# Interface mutations in an antibody Fv against pyrroline-5-carboxylate reductase

A tryptophan on a β-strand marks the site studied here on pyrroline-5-carboxylate reductase from Enterobacterales. Around it lie phenylalanines and prolines, bordered by charged side chains.

Target sequence: MKRIGILGVDAVTEELIRGLFQAVPDALVFLWPGNSERAQKLAREFPCWTMDNQQSVIDEADIIIISVANDALN

Starting Fv: VH: QVQLVQSGAEVKKPGASVKVSCKGSGYTLDINNMHWVRQAPGQRLEWIGEIRHNINVTKYNQKFKGRVTLTVDISASTAYMELSSLRSEDTAVYYCARIPVNVDFAEQYIWGQGTLVTVSS VL: DVVMTQSPLSLPVTPGEPASISCRSSQSLRVIKTLDLLNWYLQKPGQSPQLLIYGASNRFSGVPDRFSGSGSGTDFTLKISRVEAEDVGVYYCMQTLQSPHTFGQGTKVEIK

Predicted structure:
Amino acid sequence: MKRIGILGVDAVTEELIRGLFQAVPDALVFLWPGNSERAQKLAREFPCWTMDNQQSVIDEADIIIISVANDALN
Amino acid sequence: QVQLVQSGAEVKKPGASVKVSCKGSGYTLDINNMHWVRQAPGQRLEWIGEIRHNINVTKYNQKFKGRVTLTVDISASTAYMELSSLRSEDTAVYYCARIPVNVDFAEQYIWGQGTLVTVSS
Amino acid sequence: DVVMTQSPLSLPVTPGEPASISCRSSQSLRVIKTLDLLNWYLQKPGQSPQLLIYGASNRFSGVPDRFSGSGSGTDFTLKISRVEAEDVGVYYCMQTLQSPHTFGQGTKVEIK
């Protein structure tokens, strides 16, 4: 529960991350891609770490959430 | 220049409550997330809790569960810590602080000057 | 709770000499391979704490380069390459990985 990976950082996953920290304040979140303004804002606000690639997120997280609203990822 | 300016020293009786304010200044200071830490005389620093106002979440050290309330008034650029049911062992200097989570905002990772709360009969 | 243990608790130094402070955590502070959530603070006499090092080894903006942090996992070290009179005070390590966030006992550095 504490180590969550997010593949795809968009408005949907941002709201999910915000809700996660409401429910599990001690969660650690690993994000990819990390280069967007949205990802950087989340990293400043929460214990979220932007990762260099997808595999780094997978390697660090116990649970992976993939954005299904992004057709490019599918 | 960014600063956190806390309210003045307080003397309280056991069983009373105290509310310490922490006013942020500097037009880039983000008051939404604030940590509170205390230091009893001769003791180590002790984390009290954190408020993340933007998502309406507070985290408390279980040692203080039920006695501490953290709030933020955005319009006043002020964070507050209220400690109830005071005991003599609550005598300490109380600090508000911006503590790094992940990414660097160097001028915003600062501590208030501290507020001495003395609890005596 | 994660217990933070500093040594030594008292460190008298001669100006110009090096100083080294150890901090050990009861649990690993590793988030990822390159980041441990361990901060170092200096509390000068009569002042609030000020950040020196974050993430075990990253010197905070404006902190003199005579301060350095090292270590990972459970063992961390703060070094001062040449102690100056203004460096006196109490040094604390702090873990920010788990709630409650916890501090070491402090290391009092003073001029002998």

Nothing here is measured in the laboratory: structures and outcomes alike are computational predictions. Binder residues are labelled HC (heavy chain) or LC (light chain) and numbered sequentially along each chain, while unlabelled residues belong to the target. Each variant is compared with the parent sequence, the best design up to that point.

## CDR-L1 and the heavy-chain loops

Once arginine in place of HC Asn54, glycine in place of HC Asn102 and valine in place of LC Ile32 are introduced, the Fv is predicted to become a far weaker binder. In the parent, HC Asn54 hydrogen-bonds to Glu45, HC Asn102 bonds to the backbone of Ala43 and Cys48, and LC Ile32 rests against Phe30 and Glu60. Losing the asparagine bonds is a plausible cause, but the variant cannot be placed reliably on the target.

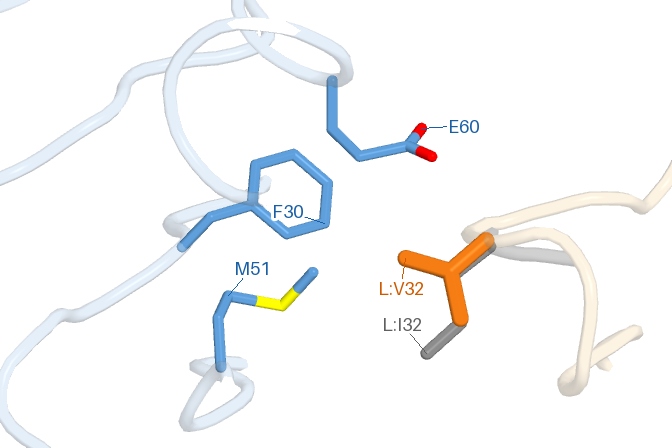
Valine in place of LC Ile32 near Phe30 and Glu60, with the old side chain gray, the new one orange and target residues blue. Each close-up shows one of several predicted models, with close polar atoms joined by dashes; a bond that most other predictions lack is treated as absent in the text.

Predicted binding with tryptophan in place of LC Arg30 and phenylalanine in place of LC Val31 is far worse than that of the parent sequence. LC Arg30 only grazes Arg3 and Glu60, whereas LC Val31 nestles against Phe30 and Trp49 and bonds to Arg3 through its backbone. Adjacent aromatic rings may crowd CDR-L1, although the modelled complex is too uncertain to show this.

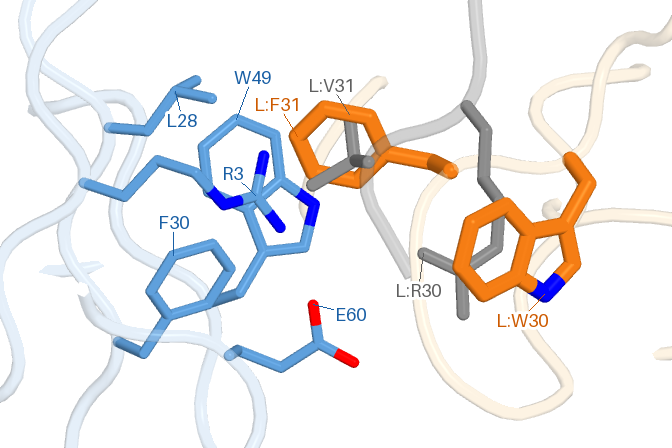
Tryptophan in place of LC Arg30 and phenylalanine in place of LC Val31, near Arg3, Phe30 and Trp49.

With phenylalanine in place of HC Arg52, tyrosine in place of HC Val57 and serine in place of LC Arg30, computed affinity decreases sharply. Both arginines make only marginal contact in the parent, while HC Val57 lies against Gln22 and Pro25. No dependable binding geometry emerges, so the responsible mutation is unclear.

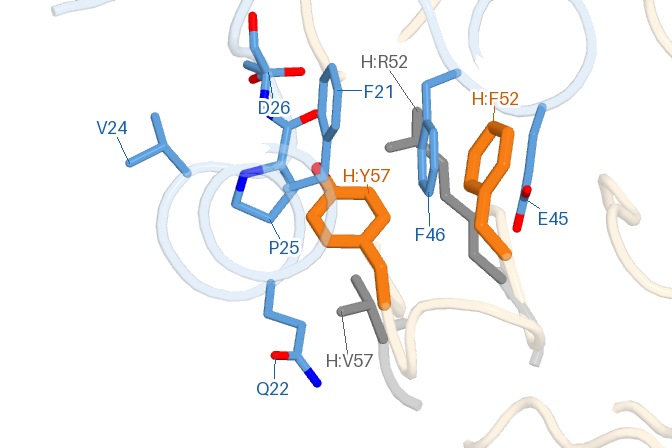
Phenylalanine in place of HC Arg52 and tyrosine in place of HC Val57, overlaid on the parent pose near Phe21, Gln22 and Pro25.

All told, the variant with tryptophan in place of HC Phe105 and tyrosine in place of LC Leu97 is predicted to bind more weakly. The tryptophan keeps the contact with Arg44 but adds none. In CDR-L3, the tyrosine leaves Leu28 for Met1, and LC Val31 now meets Leu28. The larger rings may fit less well, though their effects cannot be separated.

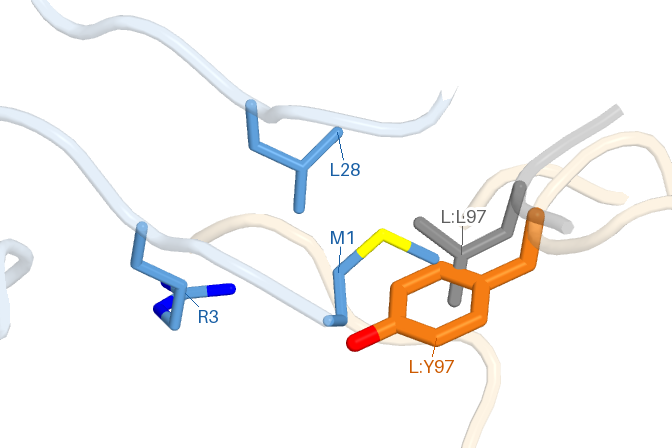
Tyrosine in place of LC Leu97, near Met1, Arg3 and Leu28.

In the modelled complex, the combination of tyrosine in place of HC Asn33, phenylalanine in place of HC Arg52 and glycine in place of HC Asn54 is strongly affinity-reducing. The parent holds Glu45 both by its backbone, through HC Asn33 in CDR-H1, and by its side chain, through HC Asn54. Removing both amides may release this part of the helix, but the new contacts are unresolved.

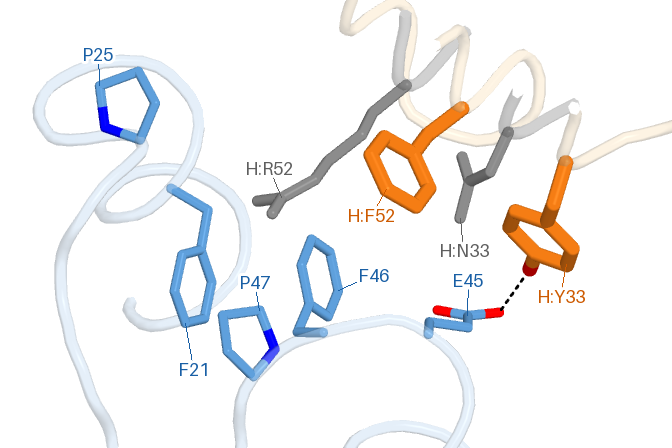
Tyrosine in place of HC Asn33 and phenylalanine in place of HC Arg52, near Glu45, Phe46 and Pro47.

Given isoleucine in place of HC Val103, asparagine in place of LC Ile32 and glutamate in place of LC Gln98, the Fv is expected to bind about as strongly as before. HC position 103 makes no lasting contact either way. LC Asn32 keeps Glu60 but loses Phe30, and LC Glu98 reaches Met1. Elsewhere, HC Arg52 gains a bond to the Pro25 backbone and HC Ile55 loses Arg18. These exchanges seem to cancel, and the parent is retained.

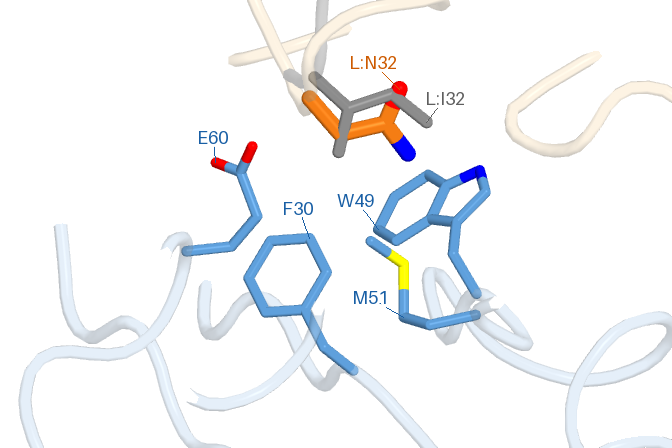
Asparagine in place of LC Ile32, near Phe30 and Glu60.

Once tyrosine in place of HC Val57, asparagine in place of LC Arg30 and phenylalanine in place of LC Val31 are introduced, the Fv becomes a weaker predicted binder. LC Phe31 keeps the valine's contacts and adds Leu28, while HC Tyr57 retains Pro25 but loses Gln22. The Fv shifts on the target, and HC Asn33 and HC Asn54 lose their bonds to Glu45. Extra packing on one side may thus cost hydrogen bonds on the other.

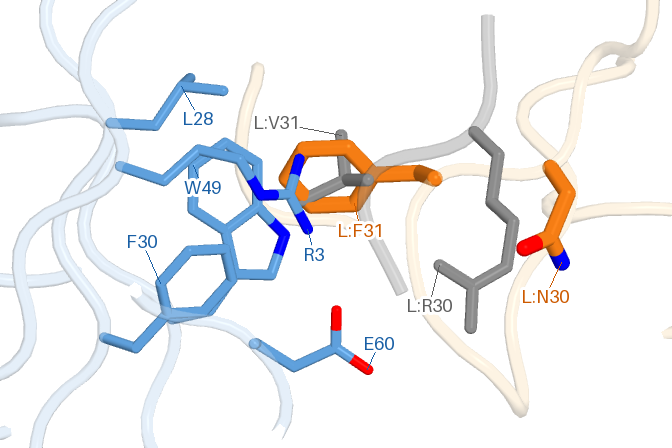
Asparagine in place of LC Arg30 and phenylalanine in place of LC Val31, near Leu28, Phe30 and Trp49.

## CDR-H3 and the segment from Ala43 to Thr50

Predicted binding with proline in place of HC Val101, aspartate in place of HC Gln108 and valine in place of LC Leu29 is better than that of the parent sequence. The proline adds Phe46 to the existing Pro47 contact and may stiffen the loop. HC Asp108 forms a salt bridge with Arg44 where glutamine had no stable partner, and HC Glu107 joins it. HC Arg52 gains Pro47 and the Pro25 backbone, although HC Asn102 loses its bond to Ala43. LC Val29 does not engage the target, so the heavy-chain mutations are the likelier contributors. All three are carried forward.

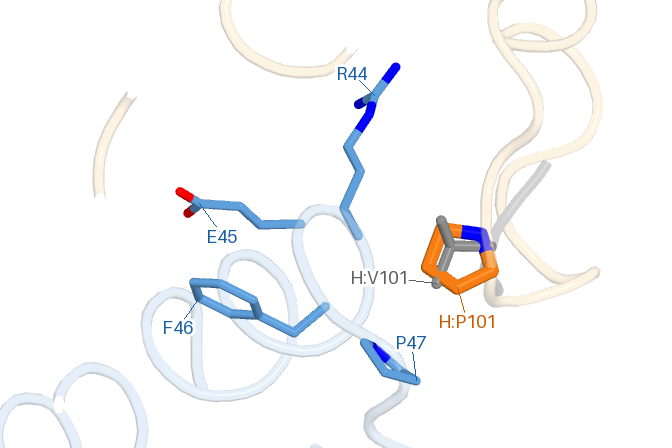
Proline in place of HC Val101, near Phe46 and Pro47.

With leucine in place of HC Pro101, lysine in place of HC Asn102 and tryptophan in place of HC Phe105, computed affinity decreases steeply from that of the new parent. The lysine bonds to the backbone of Ala43, Phe46 and Cys48. However, the leucine gives up Phe46 and Pro47, the tryptophan gives up Ala43 and Arg44, and HC Asn33 releases Glu45. Added hydrogen bonds apparently do not repay these losses.

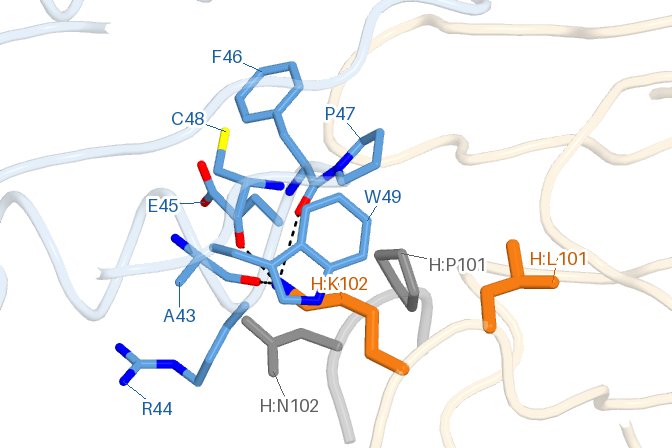
Leucine in place of HC Pro101 and lysine in place of HC Asn102, near Ala43, Phe46, Pro47 and Cys48.

Overall, the variant with glutamine in place of HC Phe105, glycine in place of HC Asp108 and methionine in place of LC Leu97 is predicted to bind more weakly. The pose changes, with the glutamine leaving Ala43 and Arg44 to hydrogen-bond with Trp49 and Thr50. Glycine cannot keep the aspartate's salt bridge, and methionine merely brushes Met1 and Leu28, against which leucine sits closely. A looser hold on Arg44 probably contributes.

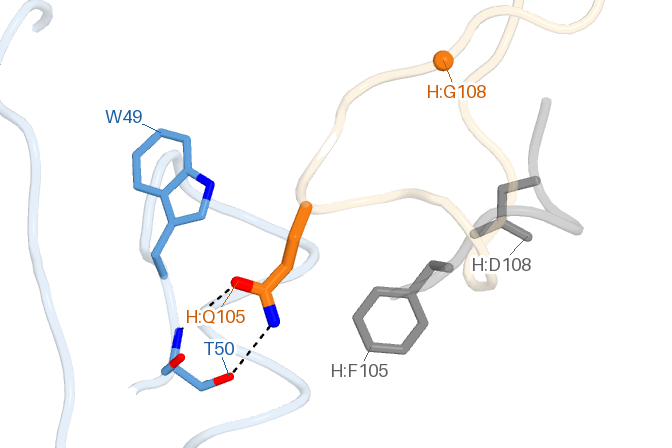
Glutamine in place of HC Phe105 and glycine in place of HC Asp108, with Trp49 and Thr50 shown and the parent overlaid on the new pose.

In the modelled complex, the combination of isoleucine in place of HC Thr58, lysine in place of HC Pro101 and tyrosine in place of LC His101 is affinity-reducing. Of these positions, only HC 101 consistently touches the target. Lysine there keeps Pro47 but loses Phe46, and HC Arg52 also loses Pro47. A flexible, charged side chain seems less suited than proline to this nonpolar loop.

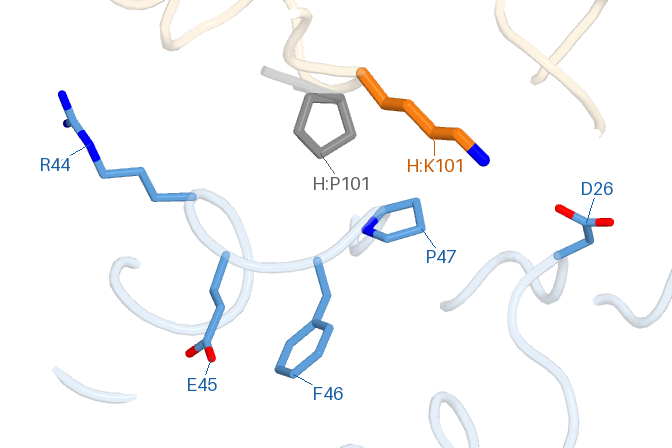
Lysine in place of HC Pro101, near Phe46 and Pro47.

## The surfaces around Trp49 and Phe21

Given asparagine in place of LC Ile32 and phenylalanine in place of LC Leu37, the Fv is expected to bind much less strongly. In the parent, LC Ile32 meets Phe30 and Glu60, and LC Leu37 abuts Trp49. The same asparagine appears in the earlier neutral variant, so suspicion falls on phenylalanine crowding Trp49. There is no trustworthy structure to confirm this.

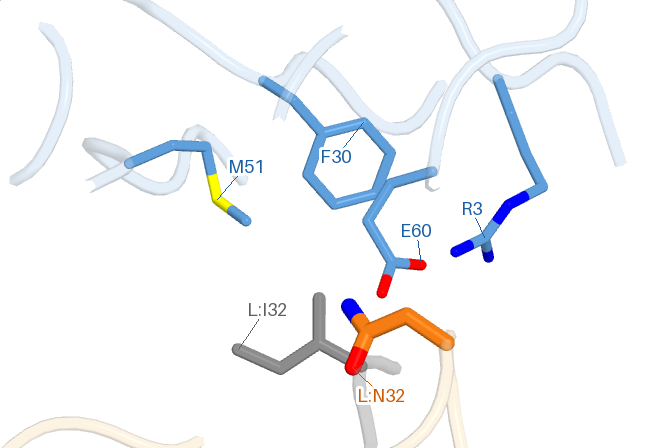
Asparagine in place of LC Ile32, overlaid on the parent pose near Phe30 and Glu60.

Once threonine in place of HC Asn33, threonine in place of HC Ile55 and glycine in place of HC Asp108 are introduced, the Fv is predicted to become a far weaker binder. HC Ile55 ordinarily lies against Arg18, Phe21 and Phe46, a surface that a smaller, polar threonine would probably cover poorly. The other mutations remove partners of Glu45 and Arg44. The variant's placement is uncertain, and the loss cannot be apportioned.

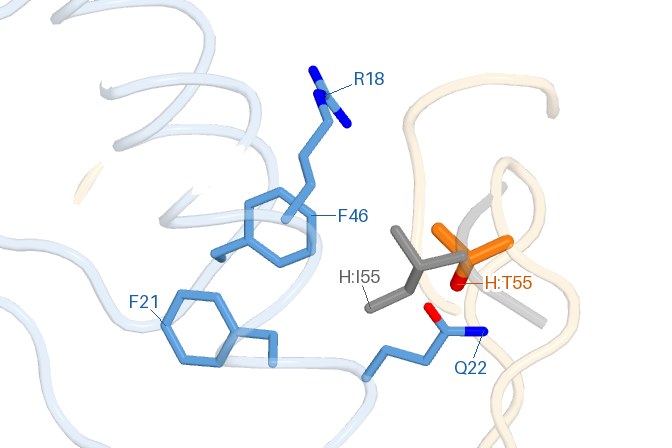
Threonine in place of HC Ile55, overlaid on the parent pose near Arg18, Phe21 and Phe46.

## The Pro47 loop and the Glu60 edge

Predicted binding with tyrosine in place of HC Arg52 and isoleucine in place of LC Thr96 is better than that of the parent sequence. Tyrosine stays against Phe46 and Pro47, a natural setting for an aromatic ring, while HC Lys59 takes over the bond to the Pro25 backbone. HC Pro101 trades Phe46 for Trp49, the LC Lys33 backbone bonds to Glu60, and LC Ser99 loses Asp26. LC Ile96 has no persistent contact but could act indirectly. The earlier losses with phenylalanine at HC 52 may therefore reflect the accompanying mutations or the different parent. Both mutations are carried forward.

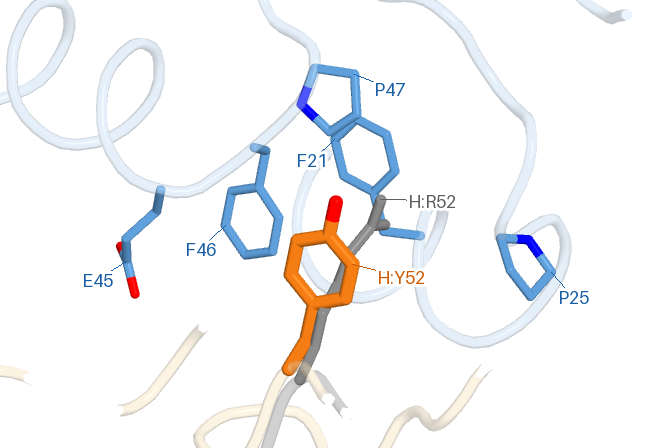
Tyrosine in place of HC Arg52, near Pro25, Phe46 and Pro47.

With isoleucine in place of HC Thr58, histidine in place of HC Tyr109 and serine in place of LC Ile32, computed affinity increases over the parent. Neither heavy-chain position engages the target steadily. The serine keeps Glu60 and gives up Phe30, while neighbouring LC Lys33 gains a salt bridge with Asp59 and HC Glu107 loses its bridge to Arg44. A small polar residue may help CDR-L1 settle on this acidic edge, though asparagine brought no evident gain and no variant isolates the serine. All three mutations are kept.

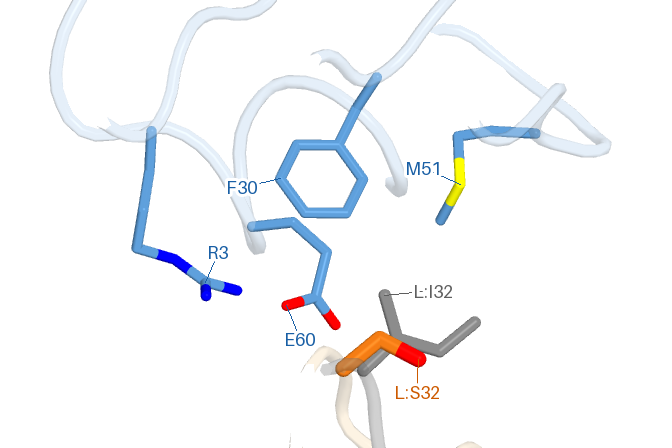
Serine in place of LC Ile32, near Phe30 and Glu60.

## The whole interface

This last variant is the best overall and is predicted to bind far better than the starting Fv, with a confidently modelled interface. It carries HC Tyr52, HC Ile58, HC Pro101, HC Asp108, HC His109, LC Val29, LC Ser32 and LC Ile96.

Final Fv: VH: QVQLVQSGAEVKKPGASVKVSCKGSGYTLDINNMHWVRQAPGQRLEWIGEIYHNINVIKYNQKFKGRVTLTVDISASTAYMELSSLRSEDTAVYYCARIPPNVDFAEDHIWGQGTLVTVSS VL: DVVMTQSPLSLPVTPGEPASISCRSSQSVRVSKTLDLLNWYLQKPGQSPQLLIYGASNRFSGVPDRFSGSGSGTDFTLKISRVEAEDVGVYYCMQILQSPHTFGQGTKVEIK

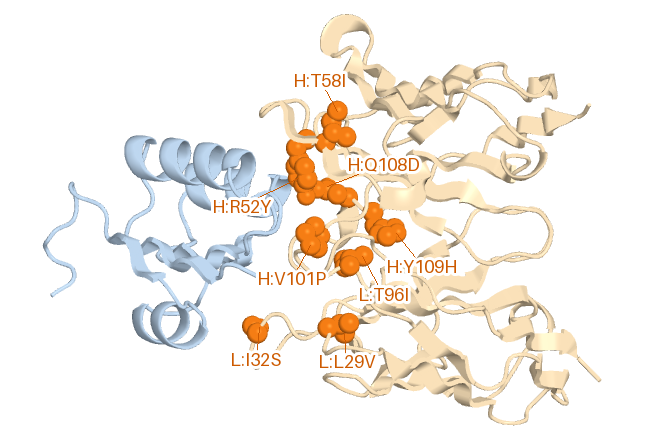
The final complex, with the target pale blue, the binder pale orange and side chains that differ from the start as orange spheres.

The predictions favor a closely fitted nonpolar centre. Aliphatic LC Val31, LC Leu35 and LC Leu37 surround Trp49, and LC Leu97 covers Met1 and Leu28. The rings of HC Tyr52 and HC Pro101 meet Pro47, branched HC Ile55 and HC Val57 span Phe21 to Pro25, and HC Phe105 lies along the Arg44 helix.

Around this centre, they favor matched polar groups: the amides of HC Asn54 and HC Asn102 for Glu45 and the Cys48 backbone, acidic HC Asp108 for Arg44, and basic HC Lys59 and LC Lys33 for Asp26 and Asp59. LC position 32 need not be hydrophobic.

They disfavor aromatic replacements at LC 31, LC 37, LC 97 and HC 57, tryptophan at HC 105, longer side chains at HC 101, and removal of the partners of Arg44 and Glu45. Because every variant combines mutations, these preferences for individual positions remain inferences.